Q: The target is a DUF1918 domain-containing protein from Streptomyces: MGGGAMKDGKPWVGDAVRDEVTGRKAIVTDVQHGSRYILRPHAGGGPTWVAEDPERLTVVPREQE

The starting antibody Fv, numbered sequentially along each chain, is: VH: QITLKESGPTLVKPTQTLTLTCSFSGFSLTNPDYGVGWIRQPPGKALEWLALITWKDVTPHTTSLKTRLTISKDTSKNQVVLTMTNMDPVDTATYYCARRNFSGDDDYEYLDIWGQGTTVTVSS VL: ELVLTQPPSVSAAPGQKVTISCSGSSSNIGANGVSWYQQLPGTAPKLLIYDNNKRASGIPDRFSGSKSGTSATLGITGLQTGDEADYYCGTWDVSLDGLVFGGGTELTVL

Computed backbone of the complex, before any changes:
Amino acid sequence: MGGGAMKDGKPWVGDAVRDEVTGRKAIVTDVQHGSRYILRPHAGGGPTWVAEDPERLTVVPREQE
Amino acid sequence: QITLKESGPTLVKPTQTLTLTCSFSGFSLTNPDYGVGWIRQPPGKALEWLALITWKDVTPHTTSLKTRLTISKDTSKNQVVLTMTNMDPVDTATYYCARRNFSGDDDYEYLDIWGQGTTVTVSS
Amino acid sequence: ELVLTQPPSVSAAPGQKVTISCSGSSSNIGANGVSWYQQLPGTAPKLLIYDNNKRASGIPDRFSGSKSGTSATLGITGLQTGDEADYYCGTWDVSLDGLVFGGGTELTVL
């Protein structure tokens, strides 16, 4: 339910992020209840994990930057 | 050359607050690729991770000590400070700081450079 | 409960090989890369292996690492008396949101 509002660095589904707690690069695959971020490894493979606080996530630049 | 060194009191009394400083050189916490962590080791026992701090001031810490730990940094001085409140004799340990680094496409973390450690005794 | 389990001790003769196991779970070894640390008597830990099987700088190739499922193994060949140390595995645990270490393994070279 995160559509329509002004973006100010809050991640969206499909964004590439760094989870600063784990240090890992990830893709946001789902956002539950506006605050529970489901992350998969950026390179693929392996289990997903949950970030309960969007402030721990940094949206990262796309490749070819 | 990359080095880290722990400093602080070697003897504290029960209930006192312990403050430890990690002074490092050869890298900076302005670099998103690095962090600094604290690990302790009671005499004759295993390593126990305490806390980390990242370039962005994200500070994960072990859940069992959450209310007792504070970690902060002074990037301009290349220092990280760990504060641990309400010290108890069971907290007697050697305290290490170490650099956090990452490897591979999935950025798997590891502690690549360690300080020499500082031994803290908690006793009346 | 969700600690990494290592044998408390292993031993072998000089020149032989030894393996040290590290048993974990899907939330730690199964989800993240495994590191191995050597702690010589009276010294700080030193990184040997990271990302399951990569050797740290300056570590000879007689040290090796591997991971299968929720278990990891450190291998040491050509044992030397200078290898007598405690060895720790470590990895991130996504359920605890923290770094976890095994209990350590004391290697004796007899």

A: All structures and binding outcomes here are computed predictions, not measurements.

Q: Heavy-chain Arg100 hydrogen-bonds to the backbone of target Val21 and Thr22. Would swapping Arg100 to Leu make the binder hold on more firmly?

A: No, it is predicted to hold about as firmly, so the parent, the best design so far, stays. Leucine makes no lasting target contact, but heavy-chain Phe102 and Glu109 now rest against target Thr22, which may offset the lost bonds.

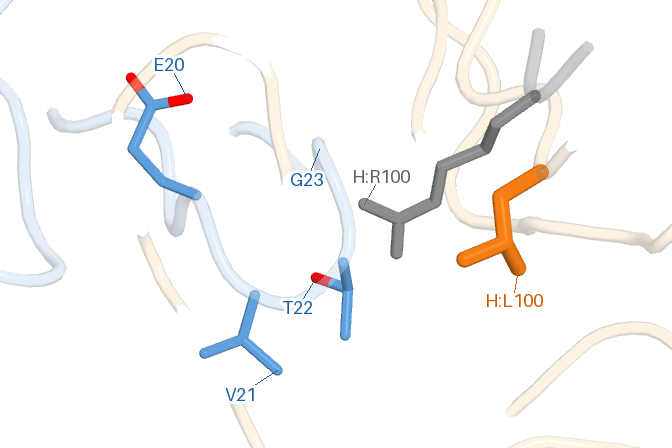
Heavy-chain Arg100 to Leu near target Glu20 through Gly23, with the old side chain gray, the new one orange and target residues blue. Each close-up shows one of several predicted models, with close polar atoms joined by dashes; only those that persist from model to model count as bonds in the text.

Q: Heavy-chain Glu109 only grazes target Thr22. Does the Glu109 to Gln variant lose affinity?

A: No, predicted affinity is preserved, and the parent stands. Glutamine lies against target Thr22 and hydrogen-bonds to the Val21 and Thr22 backbone. Heavy-chain Arg100 loses those same bonds, and the heavy-chain Pro32 backbone loses one to target Arg18. One donor seems simply to replace another.

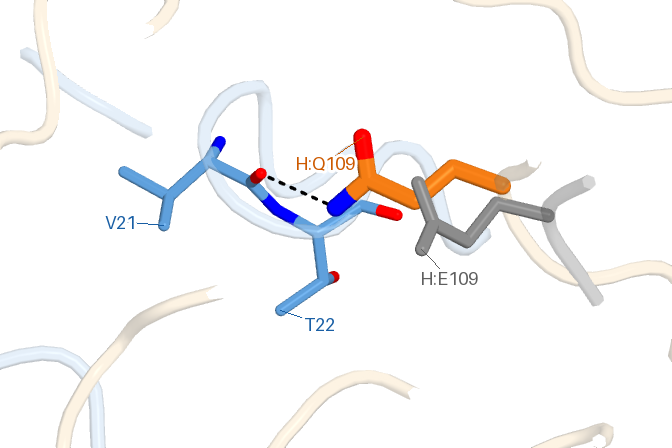
Heavy-chain Glu109 to Gln beside target Val21 and Thr22.

Q: Heavy-chain Tyr108 leans on target Arg24. After Tyr108 to Asn, how well does the antibody bind?

A: Probably about as well as before, by the prediction, so the swap is not kept. The smaller asparagine hardly reaches target Arg24, suggesting that the ring's contact adds little.

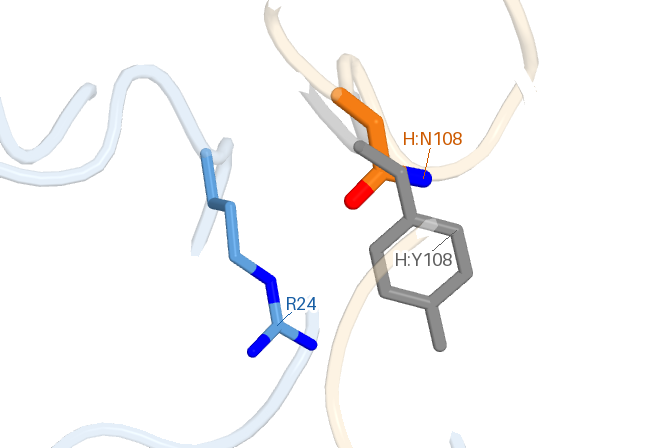
Heavy-chain Tyr108 to Asn beside target Arg24.

Q: Heavy-chain Asp107 sits against target Arg24 and Lys25. Following Asp107 to Glu, how does the binder compare with the parent?

A: Modelled binding is comparable, and aspartate stays. Glutamate keeps the negative charge but only brushes target Gly23 and Arg24, so close contact with that basic pair appears dispensable here.

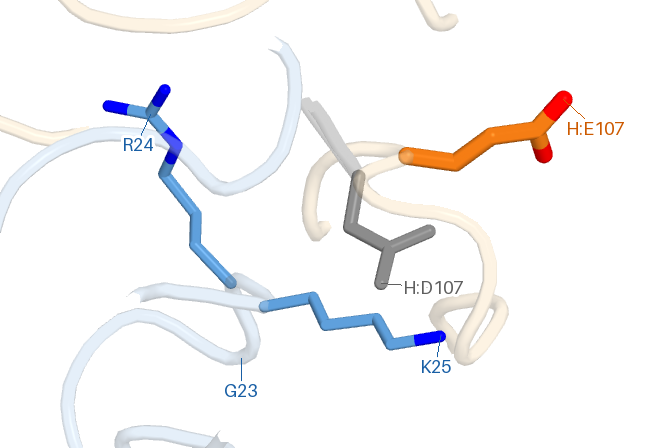
Heavy-chain Asp107 to Glu with target Gly23, Arg24 and Lys25.

Q: Back at heavy-chain Arg100, which bonds to the target backbone, is Arg100 to Gly likely to strengthen binding?

A: No, it is predicted to weaken it and is dropped. No reliable bound structure emerges, so contacts cannot explain why. Since leucine is tolerated, the loop may need a side chain here to hold its shape, which flexible glycine lacks.

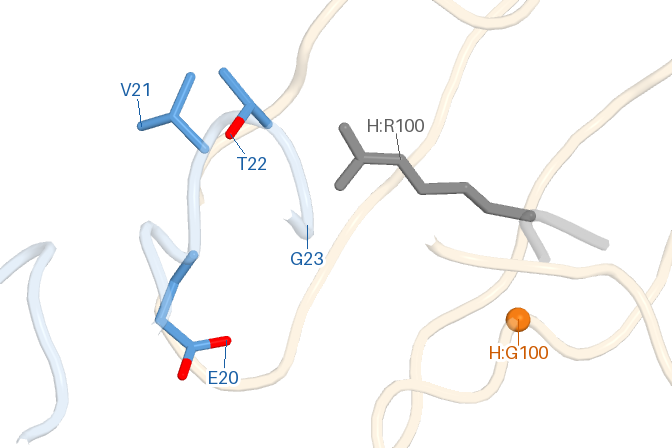
Heavy-chain Arg100 to Gly with target Glu20 through Gly23.

Q: Light-chain Ala31 touches target Pro47, and its backbone hydrogen-bonds to target Arg24. Verdict on Ala31 to Ser?

A: Neutral in the prediction, so the parent is unchanged. Both contacts persist, and the added hydroxyl apparently finds no useful partner.

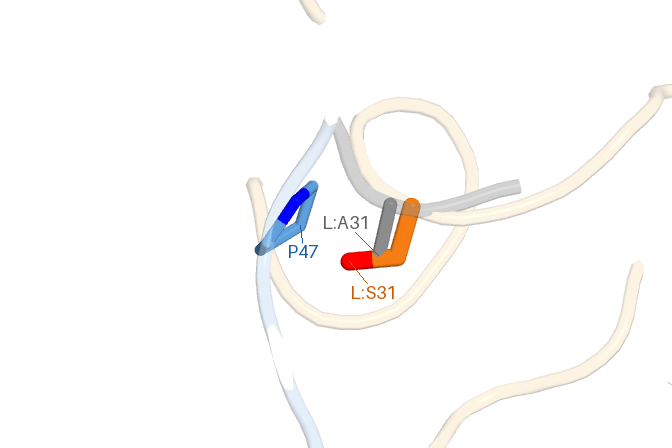
Light-chain Ala31 to Ser beside target Pro47.

Q: The next step pairs heavy-chain Asp107 to Gly with heavy-chain Glu109 to Leu. The aspartate rests on target Arg24 and Lys25, while the glutamate skims target Thr22. Would this binder hold on more firmly?

A: Yes, the predicted hold is firmer, and this becomes the parent. Leucine packs against target Thr22, while glycine scarcely meets target Arg24. Heavy-chain Pro32 loses its bond to target Arg18, and heavy-chain Arg100 its bond to the target Thr22 backbone. Covering threonine's methyl group with a nonpolar side chain may help, as may glycine's freedom to bend the loop, but neither swap can be credited alone.

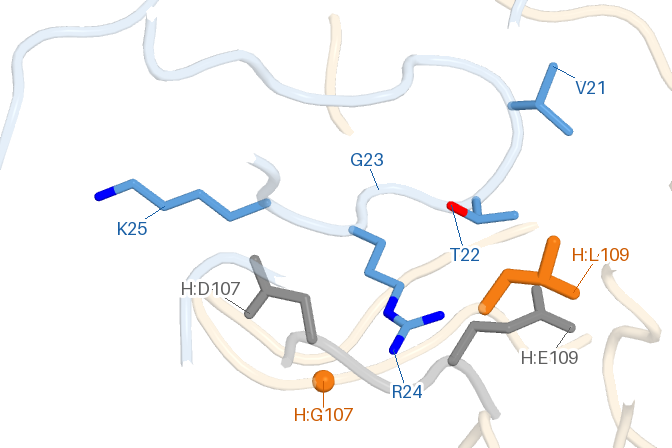
Heavy-chain Asp107 to Gly and Glu109 to Leu along target Val21 through Lys25.

Q: In this parent, heavy-chain Tyr108 just brushes target Arg24. Does Tyr108 to Gln cost affinity?

A: No, computed affinity holds level, and the parent keeps tyrosine. Glutamine grazes target Thr22 instead, apparently trading one marginal contact for another.

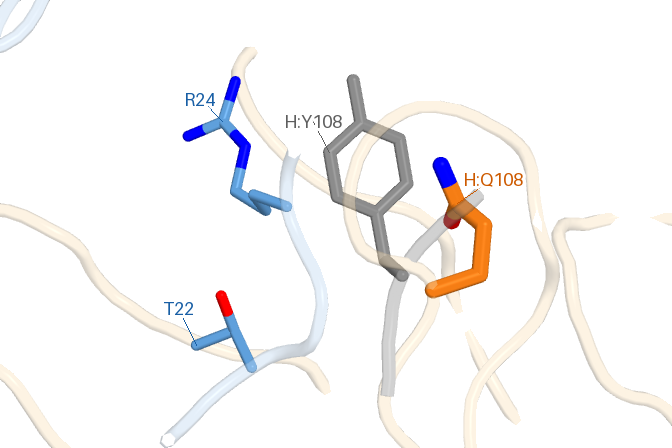
Heavy-chain Tyr108 to Gln with target Thr22 and Arg24.

Q: Heavy-chain Asp105 lies near the like-charged target Glu63, and heavy-chain Leu109 covers target Thr22. Following Asp105 to Asn together with Leu109 to Gln, how does the binder compare?

A: It is predicted to bind worse than the parent, so both swaps are dropped. Asparagine removes the like-charge pairing and hydrogen-bonds to target Lys25. Glutamine still contacts target Thr22 and bonds to the Val21 and Thr22 backbone, while heavy-chain Arg100 loses its bond to target Val21. Polar groups must shed water to make such bonds, so these may not repay the loss of leucine, though this step cannot separate the two swaps.

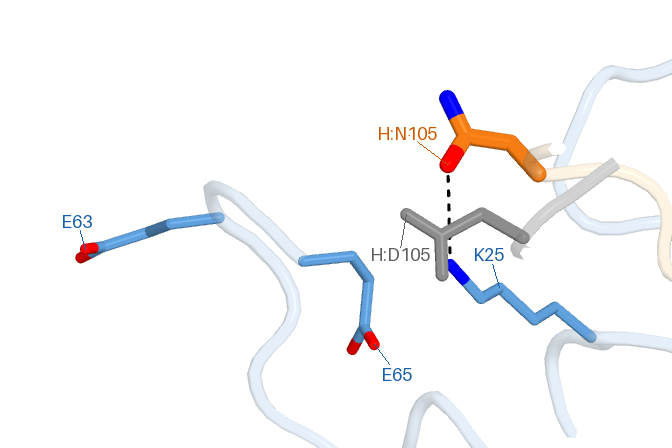
Heavy-chain Asp105 to Asn with target Lys25, Glu63 and Glu65.

Q: Light-chain Ala31 still meets target Arg24 and Pro47. Is Ala31 to Ser likely to strengthen binding in the current parent?

A: No, it is again predicted to be neutral, and alanine stays. Serine keeps both contacts, probably because it is also small and the hydrogen bond comes from its backbone.

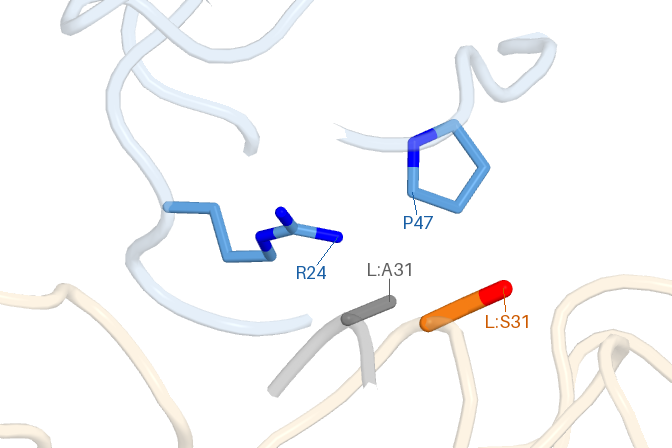
Light-chain Ala31 to Ser with target Arg24 and Pro47.

Q: Heavy-chain Trp55 presses against target Glu20 and hydrogen-bonds to it. Verdict on Trp55 to Thr?

A: Neutral, as modelled, and the swap is not carried forward. Threonine has no consistent contact with the target, and the contacts do not explain why losing tryptophan costs so little.

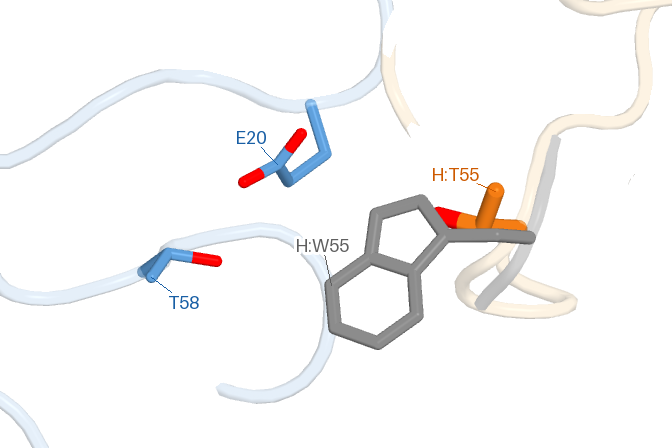
Heavy-chain Trp55 to Thr with target Glu20 and Thr58.

Q: Heavy-chain Tyr108 has only its faint contact with target Arg24. After Tyr108 to Glu, how well does the antibody bind?

A: It is expected to bind about as well as before, so the parent remains. Glutamate skims target Thr22 and forms no salt bridge with target Arg24. With asparagine and glutamine also tolerated, this position looks permissive.

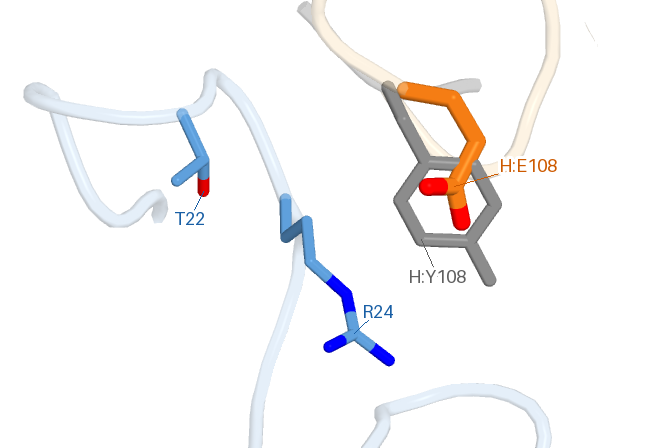
Heavy-chain Tyr108 to Glu with target Thr22 and Arg24.

Q: Heavy-chain Phe102 rests on target Gly23. Following Phe102 to Thr, how does the binder compare with the parent?

A: It binds better in the prediction and becomes the new parent. Threonine rests on the same glycine, so the contacts alone give no reason. Glycine leaves the target backbone exposed, and a compact, partly polar side chain may suit that surface better than a large ring.

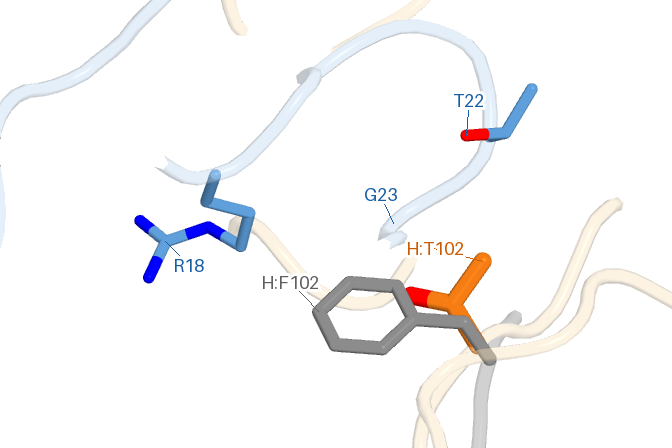
Heavy-chain Phe102 to Thr with target Arg18, Thr22 and Gly23.

Q: Heavy-chain Pro60 contacts target Val21. Is Pro60 to Ala likely to strengthen binding?

A: Yes, predicted binding improves, and the swap joins the parent. Alanine keeps the contact, while heavy-chain Val58 shifts from target Val21 to Glu20. Removing proline's rigid ring may let this stretch settle more comfortably while still offering the target valine a nonpolar partner.

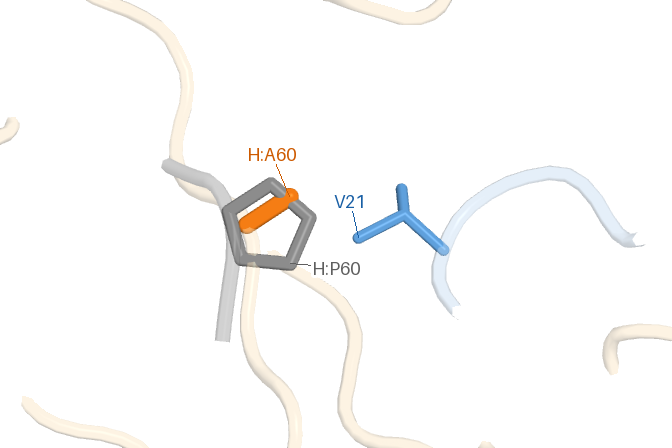
Heavy-chain Pro60 to Ala beside target Val21.

Q: Heavy-chain Val58 now lies against target Glu20 and Arg56, and heavy-chain Leu109 against target Thr22. Verdict on Val58 to Phe combined with Leu109 to Thr?

A: Detrimental in the prediction, so neither is kept. Phenylalanine spreads across target Glu20, Val21, Glu55 and Arg56, and threonine replaces leucine's packing with a hydrogen bond to the target Thr22 backbone. Heavy-chain Arg100 trades its bond to the target Glu20 backbone for one to that of Thr22. Heavy-chain Ala60 leaves target Val21, and light-chain Val94 leaves target Pro47. The ring may displace its neighbours, or leucine may be missed, or both.

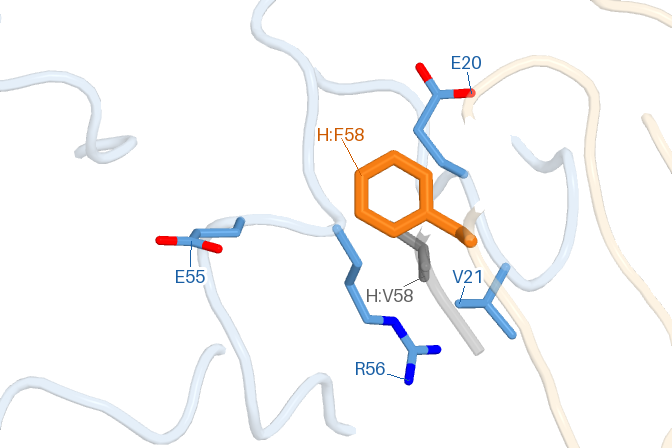
Heavy-chain Val58 to Phe with target Glu20, Val21, Glu55 and Arg56.

Q: Take heavy-chain Val58 alone, still against target Glu20 and Arg56. Would Val58 to Ser give a firmer hold?

A: No, the modelled hold is about the same, and valine stays. Serine only lightly touches target Glu20, Val21, Glu55 and Arg56, and heavy-chain Ala60 again loses target Val21. That loss alone is therefore unlikely to explain the previous step, and valine's bulk seems optional.

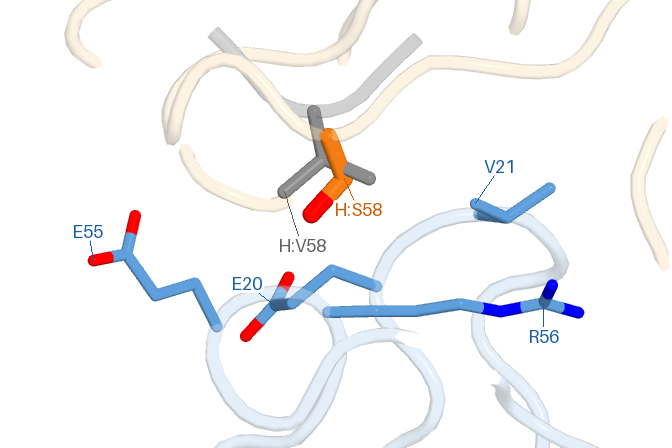
Heavy-chain Val58 to Ser with target Glu20, Val21, Glu55 and Arg56.

Q: Which design comes out best overall?

A: The one carrying heavy-chain Pro60 to Ala, Phe102 to Thr, Asp107 to Gly and Glu109 to Leu. Its predicted binding is far better than the starting design's, with moderate confidence in the modelled interface. Its sequence is: VH: QITLKESGPTLVKPTQTLTLTCSFSGFSLTNPDYGVGWIRQPPGKALEWLALITWKDVTAHTTSLKTRLTISKDTSKNQVVLTMTNMDPVDTATYYCARRNTSGDDGYLYLDIWGQGTTVTVSS VL: ELVLTQPPSVSAAPGQKVTISCSGSSSNIGANGVSWYQQLPGTAPKLLIYDNNKRASGIPDRFSGSKSGTSATLGITGLQTGDEADYYCGTWDVSLDGLVFGGGTELTVL

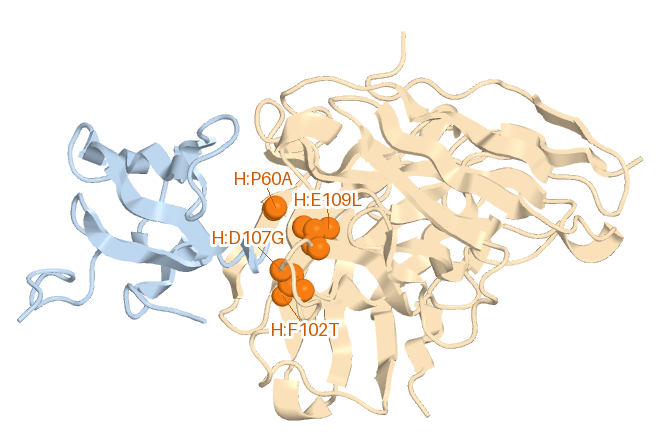
The whole final complex, with the target pale blue, the binder pale orange and side chains that differ from the start as orange spheres.

Q: What does this target want from a binder?

A: The predictions favor a close fit along target Glu20 through Arg24. On the heavy chain, that means alanine at 60 by target Val21, compact threonine at 102 over target Gly23, and nonpolar leucine at 109 on target Thr22, paired with glycine at 107. Heavy-chain Arg100 bonds to the target backbone, although leucine does about as well in the starting design.

Around that core, light-chain Trp92 covers target Val21 and Thr22, light-chain Val94 meets target Pro47 and Trp49, and light-chain Asp97 forms a salt bridge with target Arg56. Light-chain Asn32 hydrogen-bonds to target Arg24, and heavy-chain Lys56 to target Thr58. None of these is varied, so their importance is untested. Heavy-chain 55 tolerates threonine, heavy-chain 108 several polar residues, and heavy-chain 58 and light-chain 31 serine.

The predictions argue against glycine at heavy-chain 100. Less certainly, since these swaps come in pairs, they disfavor a bulky ring at heavy-chain 58 and a polar replacement for heavy-chain Leu109, even one that brings its own hydrogen bonds.